# Reviewing a helical minibinder for an excisionase-family DNA-binding domain

The starting design is a 65-residue minibinder that lays two helices against its target, an excisionase-family DNA-binding domain from Eubacteriales.

Target sequence: MFKIRMDTETGFLSELNGLFSNRTEWHPRPLLEATEENCEAFRLWLEMLWAELPEALPTQTAAELVGYNPQRIHELIREETLHSIKMGNTQYCVKEEFICYMASPQKLSNPRTERYKELIREFKYKQRRCKRRMMNADT

Starting binder: SKELQEYLELANIVLRSAKYDMNETEEYLEFDPDSEEAQEDLAELQMDYSKILIIKKRIIKRINQ

Structure prediction before any mutation:
Amino acid sequence: MFKIRMDTETGFLSELNGLFSNRTEWHPRPLLEATEENCEAFRLWLEMLWAELPEALPTQTAAELVGYNPQRIHELIREETLHSIKMGNTQYCVKEEFICYMASPQKLSNPRTERYKELIREFKYKQRRCKRRMMNADT
Amino acid sequence: SKELQEYLELANIVLRSAKYDMNETEEYLEFDPDSEEAQEDLAELQMDYSKILIIKKRIIKRINQ
């Protein structure tokens, strides 16, 4: 009795679709699991990191902070994810809303820019630098 | 097939991202070699990179048929 493997192009495409939909089988694992605890800790860390930035955040600055094209920030404003005001030739979004968006489970679980990934690594690995420095001071 | 080419492009994007992450983790480990979390992250990235490479090779073979 023969079993024929699904080795047609249609079968392979179905296999690829399944693999691409399943993050754990063929996407790189997330740098940080998007648990409620991690999202809140990352949100607080971003608040500290950007504390000296104004609450009326220029949209160009927001884009640069996370490596977005500025058009992406304008899409968020158009979708009403971020509220904004225009003063002169400069558009501003609300810093607190931007931070909440960037620390959301959807963004944290699927970072799409190298700059944003860099922020997550800085958050994730800084605890180890602090522990290493404390150990050296104690010894 | 157009669909296979699209998956090949996606696989290349994922490989490039994974390679960048591996390099960054390796650089961190040069600085903090005792980090168990970074060691585990690197091992997982290496495994995922290898899985995606195998998938990419299968896509290329199918495209060339």
């Amino acid at each position: 009795m023969f079993k024929i493997r699904m080795d047609t192009e249609t079968g392979f495409l179905s296999e690829l679709n399944g693999l691409f939909s399943n993050r754990t089988e063929w996407h790189p694992r997330p740098l940080l699991e998007a648990t409620e605890e991690n999202c809140e800790a990352f949100r607080l860390w971003l608040e500290m990191l950007w504390a000296e930035l104004p609450e009326a955040l220029p949209t160009q600055t927001a884009a640069e902070l996370v490596g977005y094209n500025p058009q992406r920030i304008h899409e968020l404003i158009r979708e009403e994810t971020l509220h904004s005001i225009k003063m002169g030739n400069t558009q501003y979004c609300v810093k607190e809303e931007f931070i909440c968006y960037m620390a959301s489970p959807q963004k944290l679980s699927n970072p799409r820019t190298e700059r944003y990934k860099e922020l997550i690594r800085e958050f994730k690995y800084k605890q180890r630098r602090c522990k290493r420095r404390m150990m050296n001071a104690d010894t | 097939s157009k669909e296979l080419q699209e998956y090949l492009e996606l696989a290349n994007i994922v490989l490039r991202s994974a390679k960048y992450d591996m390099n960054e983790t390796e650089e961190y480990l040069e600085f903090d070699p005792d980090s168990e979390e970074a060691q585990e992250d690197l091992a997982e990235l290496q495994m995922d990179y290898s899985k995606i490479l195998i998938i990419k090779k299968r896509i290329i073979k199918r495209i060339n048929q």

Binder Leu4, Tyr7, Leu10, Ile55 and Ile59 cover a hydrophobic patch formed by target Phe12, Leu13, Leu16, Leu19 and Phe20. Toward the binder's connecting loop, acidic side chains pair with target Arg29, Arg121, Lys124 and Arg128.

All structures and binding changes here are computed, not measured. Each candidate is compared with the parent sequence, the best binder up to that point.

## 1. A18T/Y28S/R58F

A18T/Y28S/R58F gives a predicted loss. No reliable pose emerges, so only the old contacts offer clues. Binder Ala18 has no steady partner, but Tyr28 rests on target Tyr125, and Arg58 lies against target Phe12 while pairing with Glu15. Serine gives up the ring and phenylalanine the charge, and either could matter.

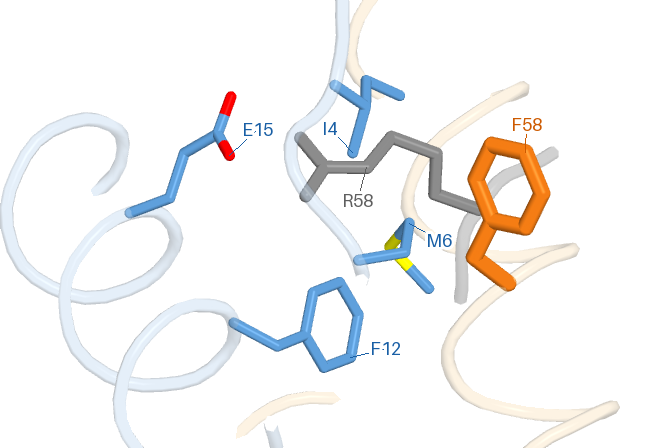
R58F near target Phe12 and Glu15, with the old side chain gray, the new one orange and target residues blue. Throughout, dashed lines are the polar contacts of just the one model drawn; some don't hold up in repeat predictions, and the text doesn't count them.

## 2. I13R

With I13R, computed binding is essentially unchanged. Neither isoleucine nor arginine at this first-helix position holds a steady contact with the target, which probably explains the indifference. The starting design remains the parent.

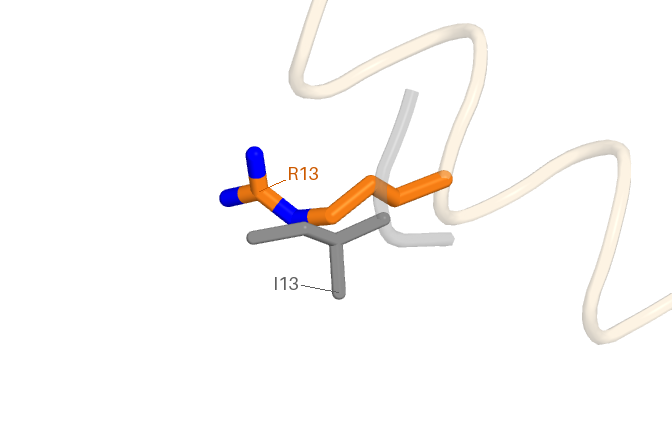
I13R, with no target residue close enough to be drawn.

## 3. I13R/A18K/D21E

I13R/A18K/D21E produces a large predicted gain and becomes the parent sequence. The longer Glu21 keeps the salt bridge to target Arg121 and also reaches Lys117. Binder Lys18, replacing an unengaged alanine, hydrogen-bonds to the backbone of target Glu25 and His27, despite the like charge of Arg29 nearby. The pose shifts, bringing binder Leu10 and Ala11 onto target Trp26.

Arg13 still has no steady partner and is neutral alone, so the gain probably comes from the other mutations, whose shares cannot be separated.

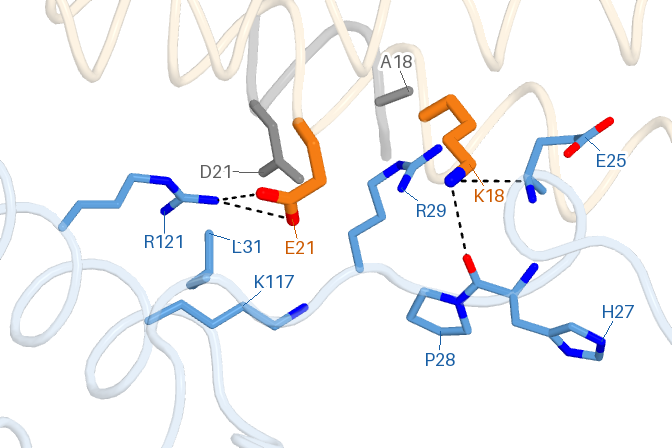
D21E and A18K with target Glu25, His27, Arg29, Lys117 and Arg121.

## 4. A38W/R58K

The A38W/R58K candidate is predicted to bind worse. On the second helix, Ala38 touches target Tyr125, and tryptophan extends that contact to Lys124 and Arg128. Lys58 stays against target Phe12 but lacks arginine's salt bridge to Glu15. The binder moves, and its Leu10 and Ala11 leave target Trp26. Either the added bulk or the broken ion pair may be responsible.

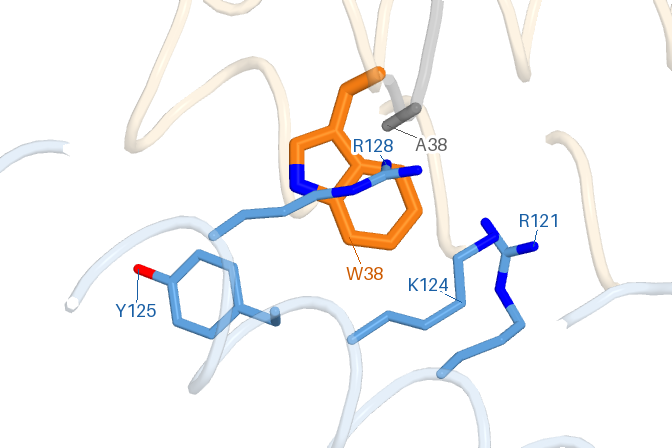
A38W beside target Arg121, Lys124, Tyr125 and Arg128.

## 5. D48L

Computed binding goes up with D48L, which is carried forward. Binder Asp48 pairs with target Arg29 but also sits against the acidic Glu25. Leucine instead lies on target Trp26, suggesting that nonpolar contact with the indole is worth more here than a salt bridge in mixed-charge surroundings.

The pose shifts again. Binder Leu10 and Ala11 lose Trp26, while Tyr7 regains target Phe20 and Ser17 hydrogen-bonds to target Glu114.

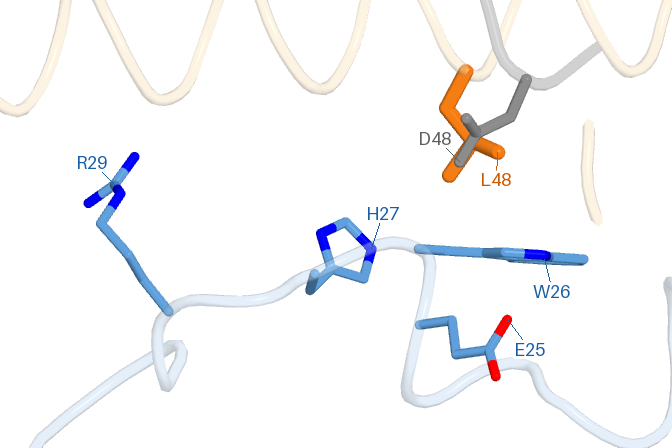
D48L with target Glu25, Trp26, His27 and Arg29.

## 6. V14G/F31Y

For V14G/F31Y the predicted effect is strongly negative, and the binder's placement is uncertain. In the parent, Val14 touches target Trp26, and Phe31 lies along target Arg129, Arg132 and Arg133. Glycine removes a nonpolar side chain and tends to destabilize helices, making it the likelier cause, though tyrosine's added hydroxyl is not tested alone.

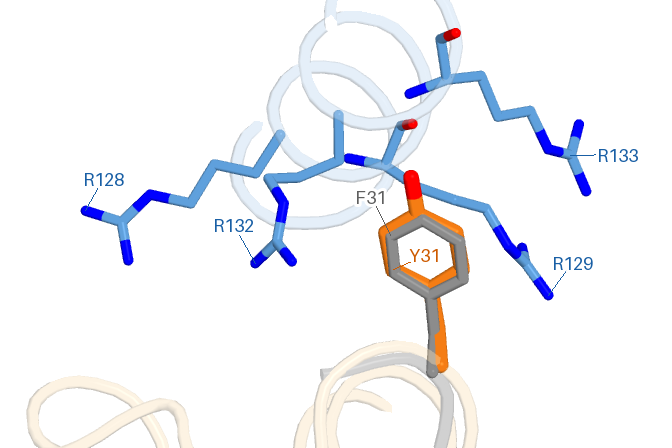
F31Y laid onto the parent's pose, near target Arg128, Arg129, Arg132 and Arg133.

## 7. D41E/L48S

D41E/L48S brings a predicted loss. Binder Asp41 forms salt bridges with target Arg29, Arg121 and Lys124 and a hydrogen bond with Tyr125. Glutamate keeps only Lys124 of these and adds Arg128, so the same charge on a longer arm seems to fit less well. Ser48 loses leucine's contact with target Trp26, and binder Val14 leaves that ring too. Both mutations plausibly contribute.

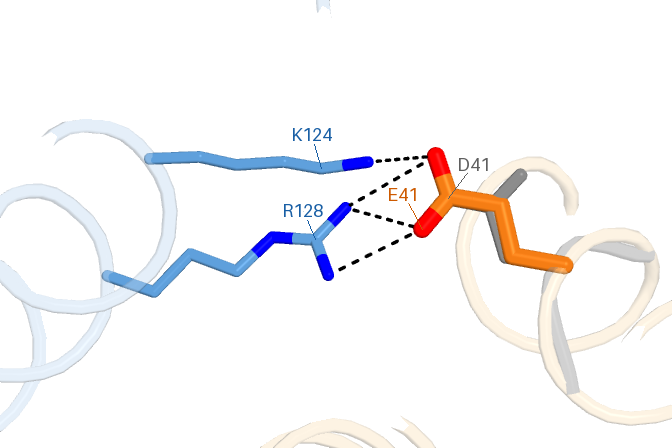
D41E with target Lys124 and Arg128, the old binder laid onto the new pose.

## 8. L10F

L10F sends computed binding sharply down. Both side chains at binder position 10 lie against target Phe20. Elsewhere, binder Ile55 gains contact with Phe20 and Glu3 approaches the like-charged target Glu9, but these changes hardly explain so large a loss. The rigid ring may simply fit less well than leucine.

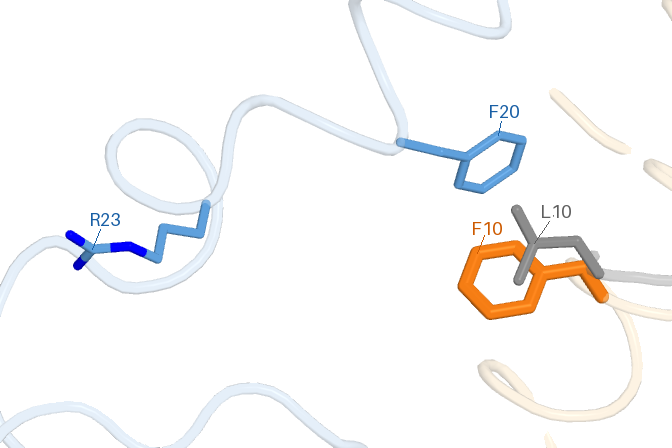
L10F beside target Phe20 and Arg23.

## 9. Q5E/E24L

Q5E/E24L is predicted to bind much better and takes over as the parent sequence. Binder Glu24 sits against target Glu122, acid beside acid. Leucine removes that repulsion and nestles among target Arg121, Glu122 and Lys126, whose side-chain carbons offer nonpolar surface. Binder Arg13 also gains a salt bridge to target Glu118.

Position 5 has no steady target contact before or after, so E24L is the more plausible source, although it is not isolated.

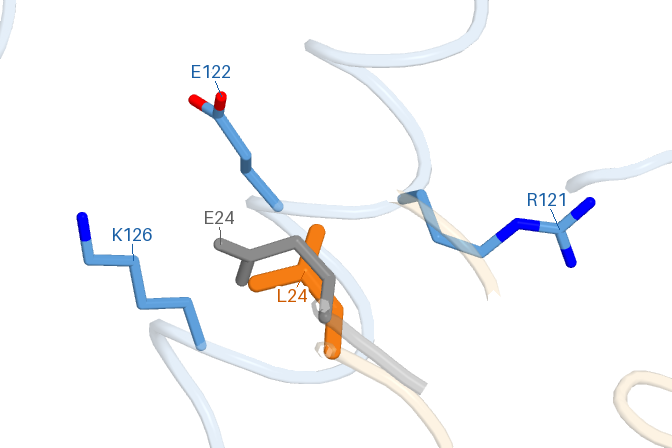
E24L among target Arg121, Glu122 and Lys126.

## 10. F31Q/I52S

F31Q/I52S leaves predicted binding about level, and the parent stays. Binder Phe31 rests on target Arg129 and makes a backbone hydrogen bond to Arg132, whereas glutamine only grazes Arg132. Ser52 gives up isoleucine's contact with target Trp26. These contacts appear dispensable, perhaps because position 31 is peripheral and binder Val14 and Leu48 also serve Trp26.

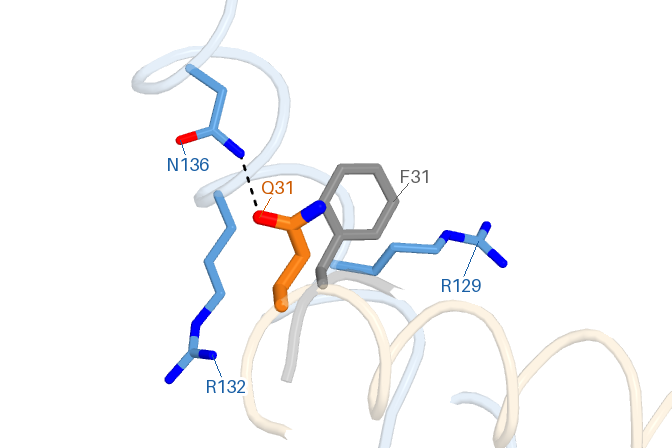
F31Q near target Arg129, Arg132 and Asn136.

## 11. L4F/D32N

A large predicted loss follows L4F/D32N, and no dependable pose is found. The parent's Leu4 fits against target Glu9, Phe12 and Leu13, while Asp32 in the binder's loop pairs with target Arg132. Phenylalanine may crowd the first site, and neutral asparagine cannot form the salt bridge at the second. Which matters more is unresolved.

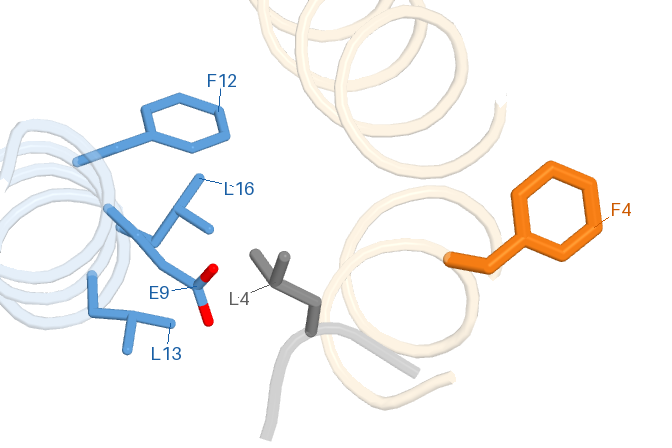
L4F laid onto the parent's pose, with target Glu9, Phe12, Leu13 and Leu16.

## 12. I52K/R58K

The I52K/R58K candidate is predicted to bind far worse, with no trustworthy placement. It replaces the isoleucine touching target Trp26 and the arginine engaging target Phe12 and Glu15. Since serine is tolerated at binder position 52, losing isoleucine is probably not the whole explanation. A charge beside Trp26 may be costly, as may the lysine at 58 shared with candidate 4.

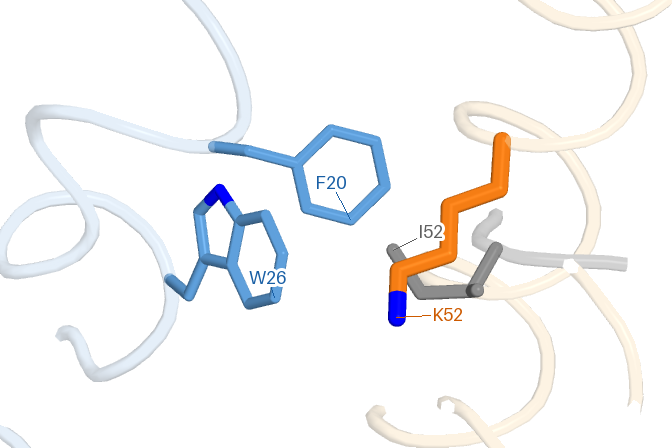
I52K laid onto the parent's pose, beside target Phe20 and Trp26.

## 13. Y28M/D41E/E44P

Computed binding falls steeply with Y28M/D41E/E44P. Binder Met28 keeps tyrosine's contact with target Tyr125 and adds Arg128 and Arg129. Glu41 retains most of aspartate's partners but loses target Arg29. Pro44 abandons glutamate's contact with target Pro28 and its salt bridge to Arg29, and may also kink the second helix. Weaker pairing with Arg29 and helix strain are both reasonable explanations.

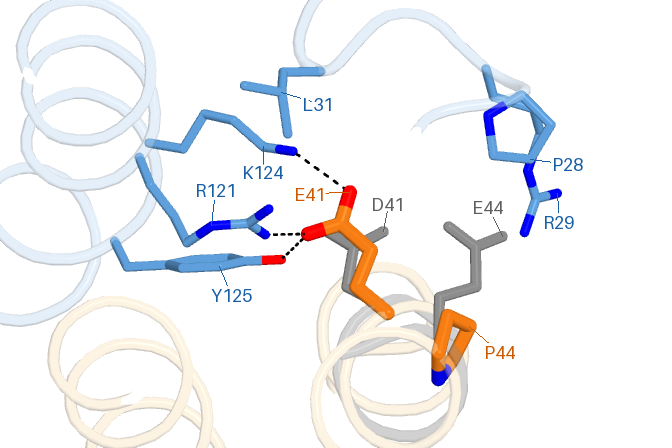
D41E and E44P with target Pro28, Arg29, Arg121, Lys124 and Tyr125.

## 14. Y7D

The predicted effect of Y7D is negative. Binder Tyr7 spreads over target Leu13, Leu16, Asn17 and Phe20 and hydrogen-bonds to the Asn17 backbone. Aspartate finds other target partners: a salt bridge to Arg5, a hydrogen bond to Thr10 and contact with Phe12. Meanwhile, binder Ser1, Glu3 and Leu4 lose contacts. The new polar bonds apparently cannot replace a ring covering hydrophobic surface.

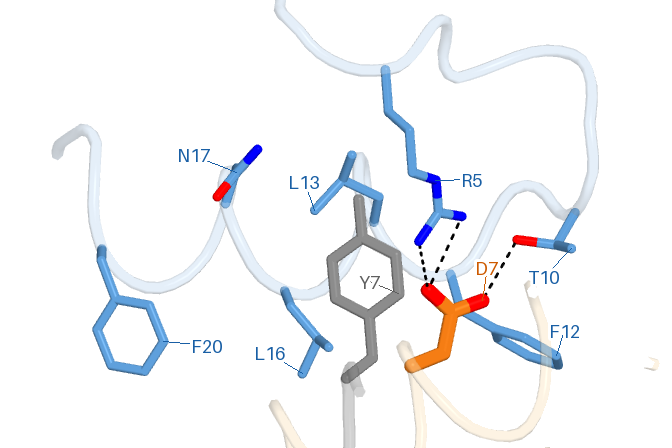
Y7D with target Arg5, Thr10, Phe12, Leu13, Leu16, Asn17 and Phe20.

## 15. S17I/T25Q/E37K

S17I/T25Q/E37K yields a large predicted loss and no well-defined pose. In the parent, Ser17 hydrogen-bonds to target Glu114 and Glu118, Thr25 touches target Tyr125, and Glu37 pairs with target Lys124. Isoleucine has no hydroxyl, glutamine needs more room, and lysine turns an attraction into a likely repulsion. Any of these could contribute.

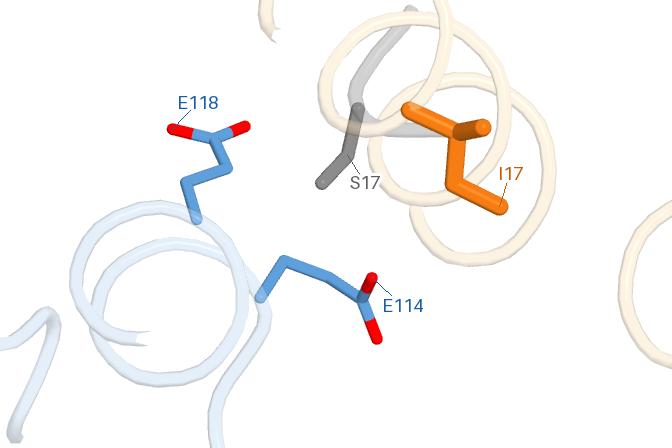
S17I laid onto the parent's pose, facing target Glu114 and Glu118.

## 16. F31D

F31D makes no appreciable difference to computed binding and is not kept. Aspartate trades the ring's contact with target Arg129 for salt bridges to Arg129 and Arg133, preserving the backbone hydrogen bond to Arg132. Binder Arg13 and Ser17 lose contacts with target Glu118. As with glutamine, position 31 appears permissive, perhaps because exposed ion pairs add little.

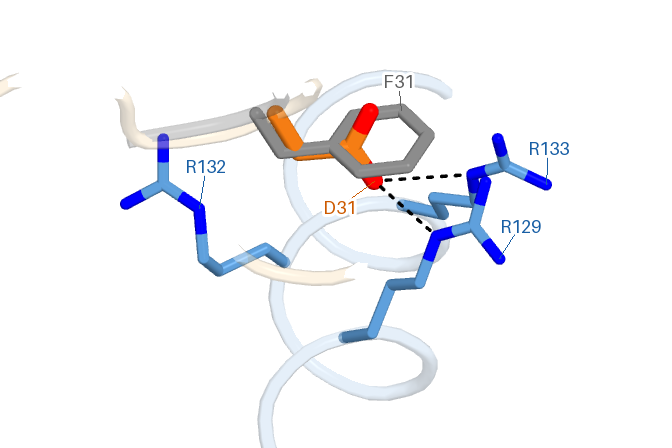
F31D with target Arg129, Arg132 and Arg133.

## 17. R13E/F31Y/L45Y

With R13E/F31Y/L45Y, computed binding goes down substantially. Reversing the charge at binder position 13 breaks the salt bridge to target Glu118 and leaves an acid brushing Glu114. Tyr31 keeps phenylalanine's contacts and adds target Arg133, while Tyr45 keeps leucine's contact with target Arg121 and adds a hydrogen bond.

The reversal is a plausible cause, but candidate 16 loses the same bridge without penalty. Repulsion or the tyrosines' bulk may matter more.

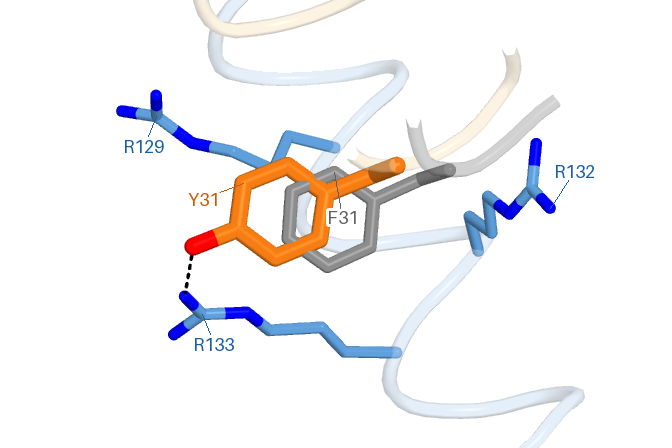
F31Y with target Arg129, Arg132 and Arg133.

## The resulting design and the target's preferences

The best design overall is candidate 9, carrying Q5E/I13R/A18K/D21E/E24L/D48L. It has a confidently modelled interface and is predicted to bind far better than the start. In its pose, binder Lys18 pairs with target Glu114, and Glu21 with target Arg121.

Final binder: SKELEEYLELANRVLRSKKYEMNLTEEYLEFDPDSEEAQEDLAELQMLYSKILIIKKRIIKRINQ

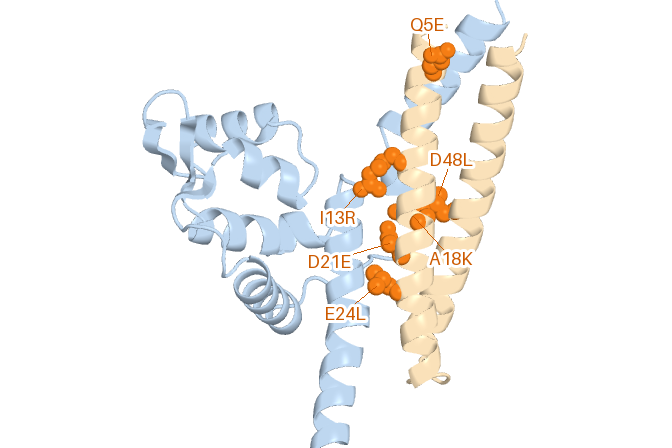
The final complex, with the target pale blue, the binder pale orange and side chains that differ from the start as orange spheres.

On the target's Phe12-to-Phe20 patch, the predictions favor hydrophobic cover of the right size: tyrosine over aspartate at binder position 7, and leucine over phenylalanine at 10 and possibly 4. Binder Arg58, pairing with target Glu15 at the patch's edge, is worth keeping, though it is never varied alone. The predictions also favor leucine at 48 against target Trp26, probably with Val14, and leucine instead of an acid at 24 beside target Glu122.

Evidence from combined mutations favors matching local charge. Binder Glu21, Glu37, Asp41 and Glu44 meet the basic surface around target Arg29, Arg121 and Lys124, with the shorter acid apparently preferred at 41. Binder Arg13, Ser17 and Lys18 suit target Glu114 and Glu118. Position 31 accepts varied side chains, and 52 tolerates serine.

The predictions argue against glycine or proline within the helices, charge reversals opposite these charged patches, and extra bulk added merely to make more contact.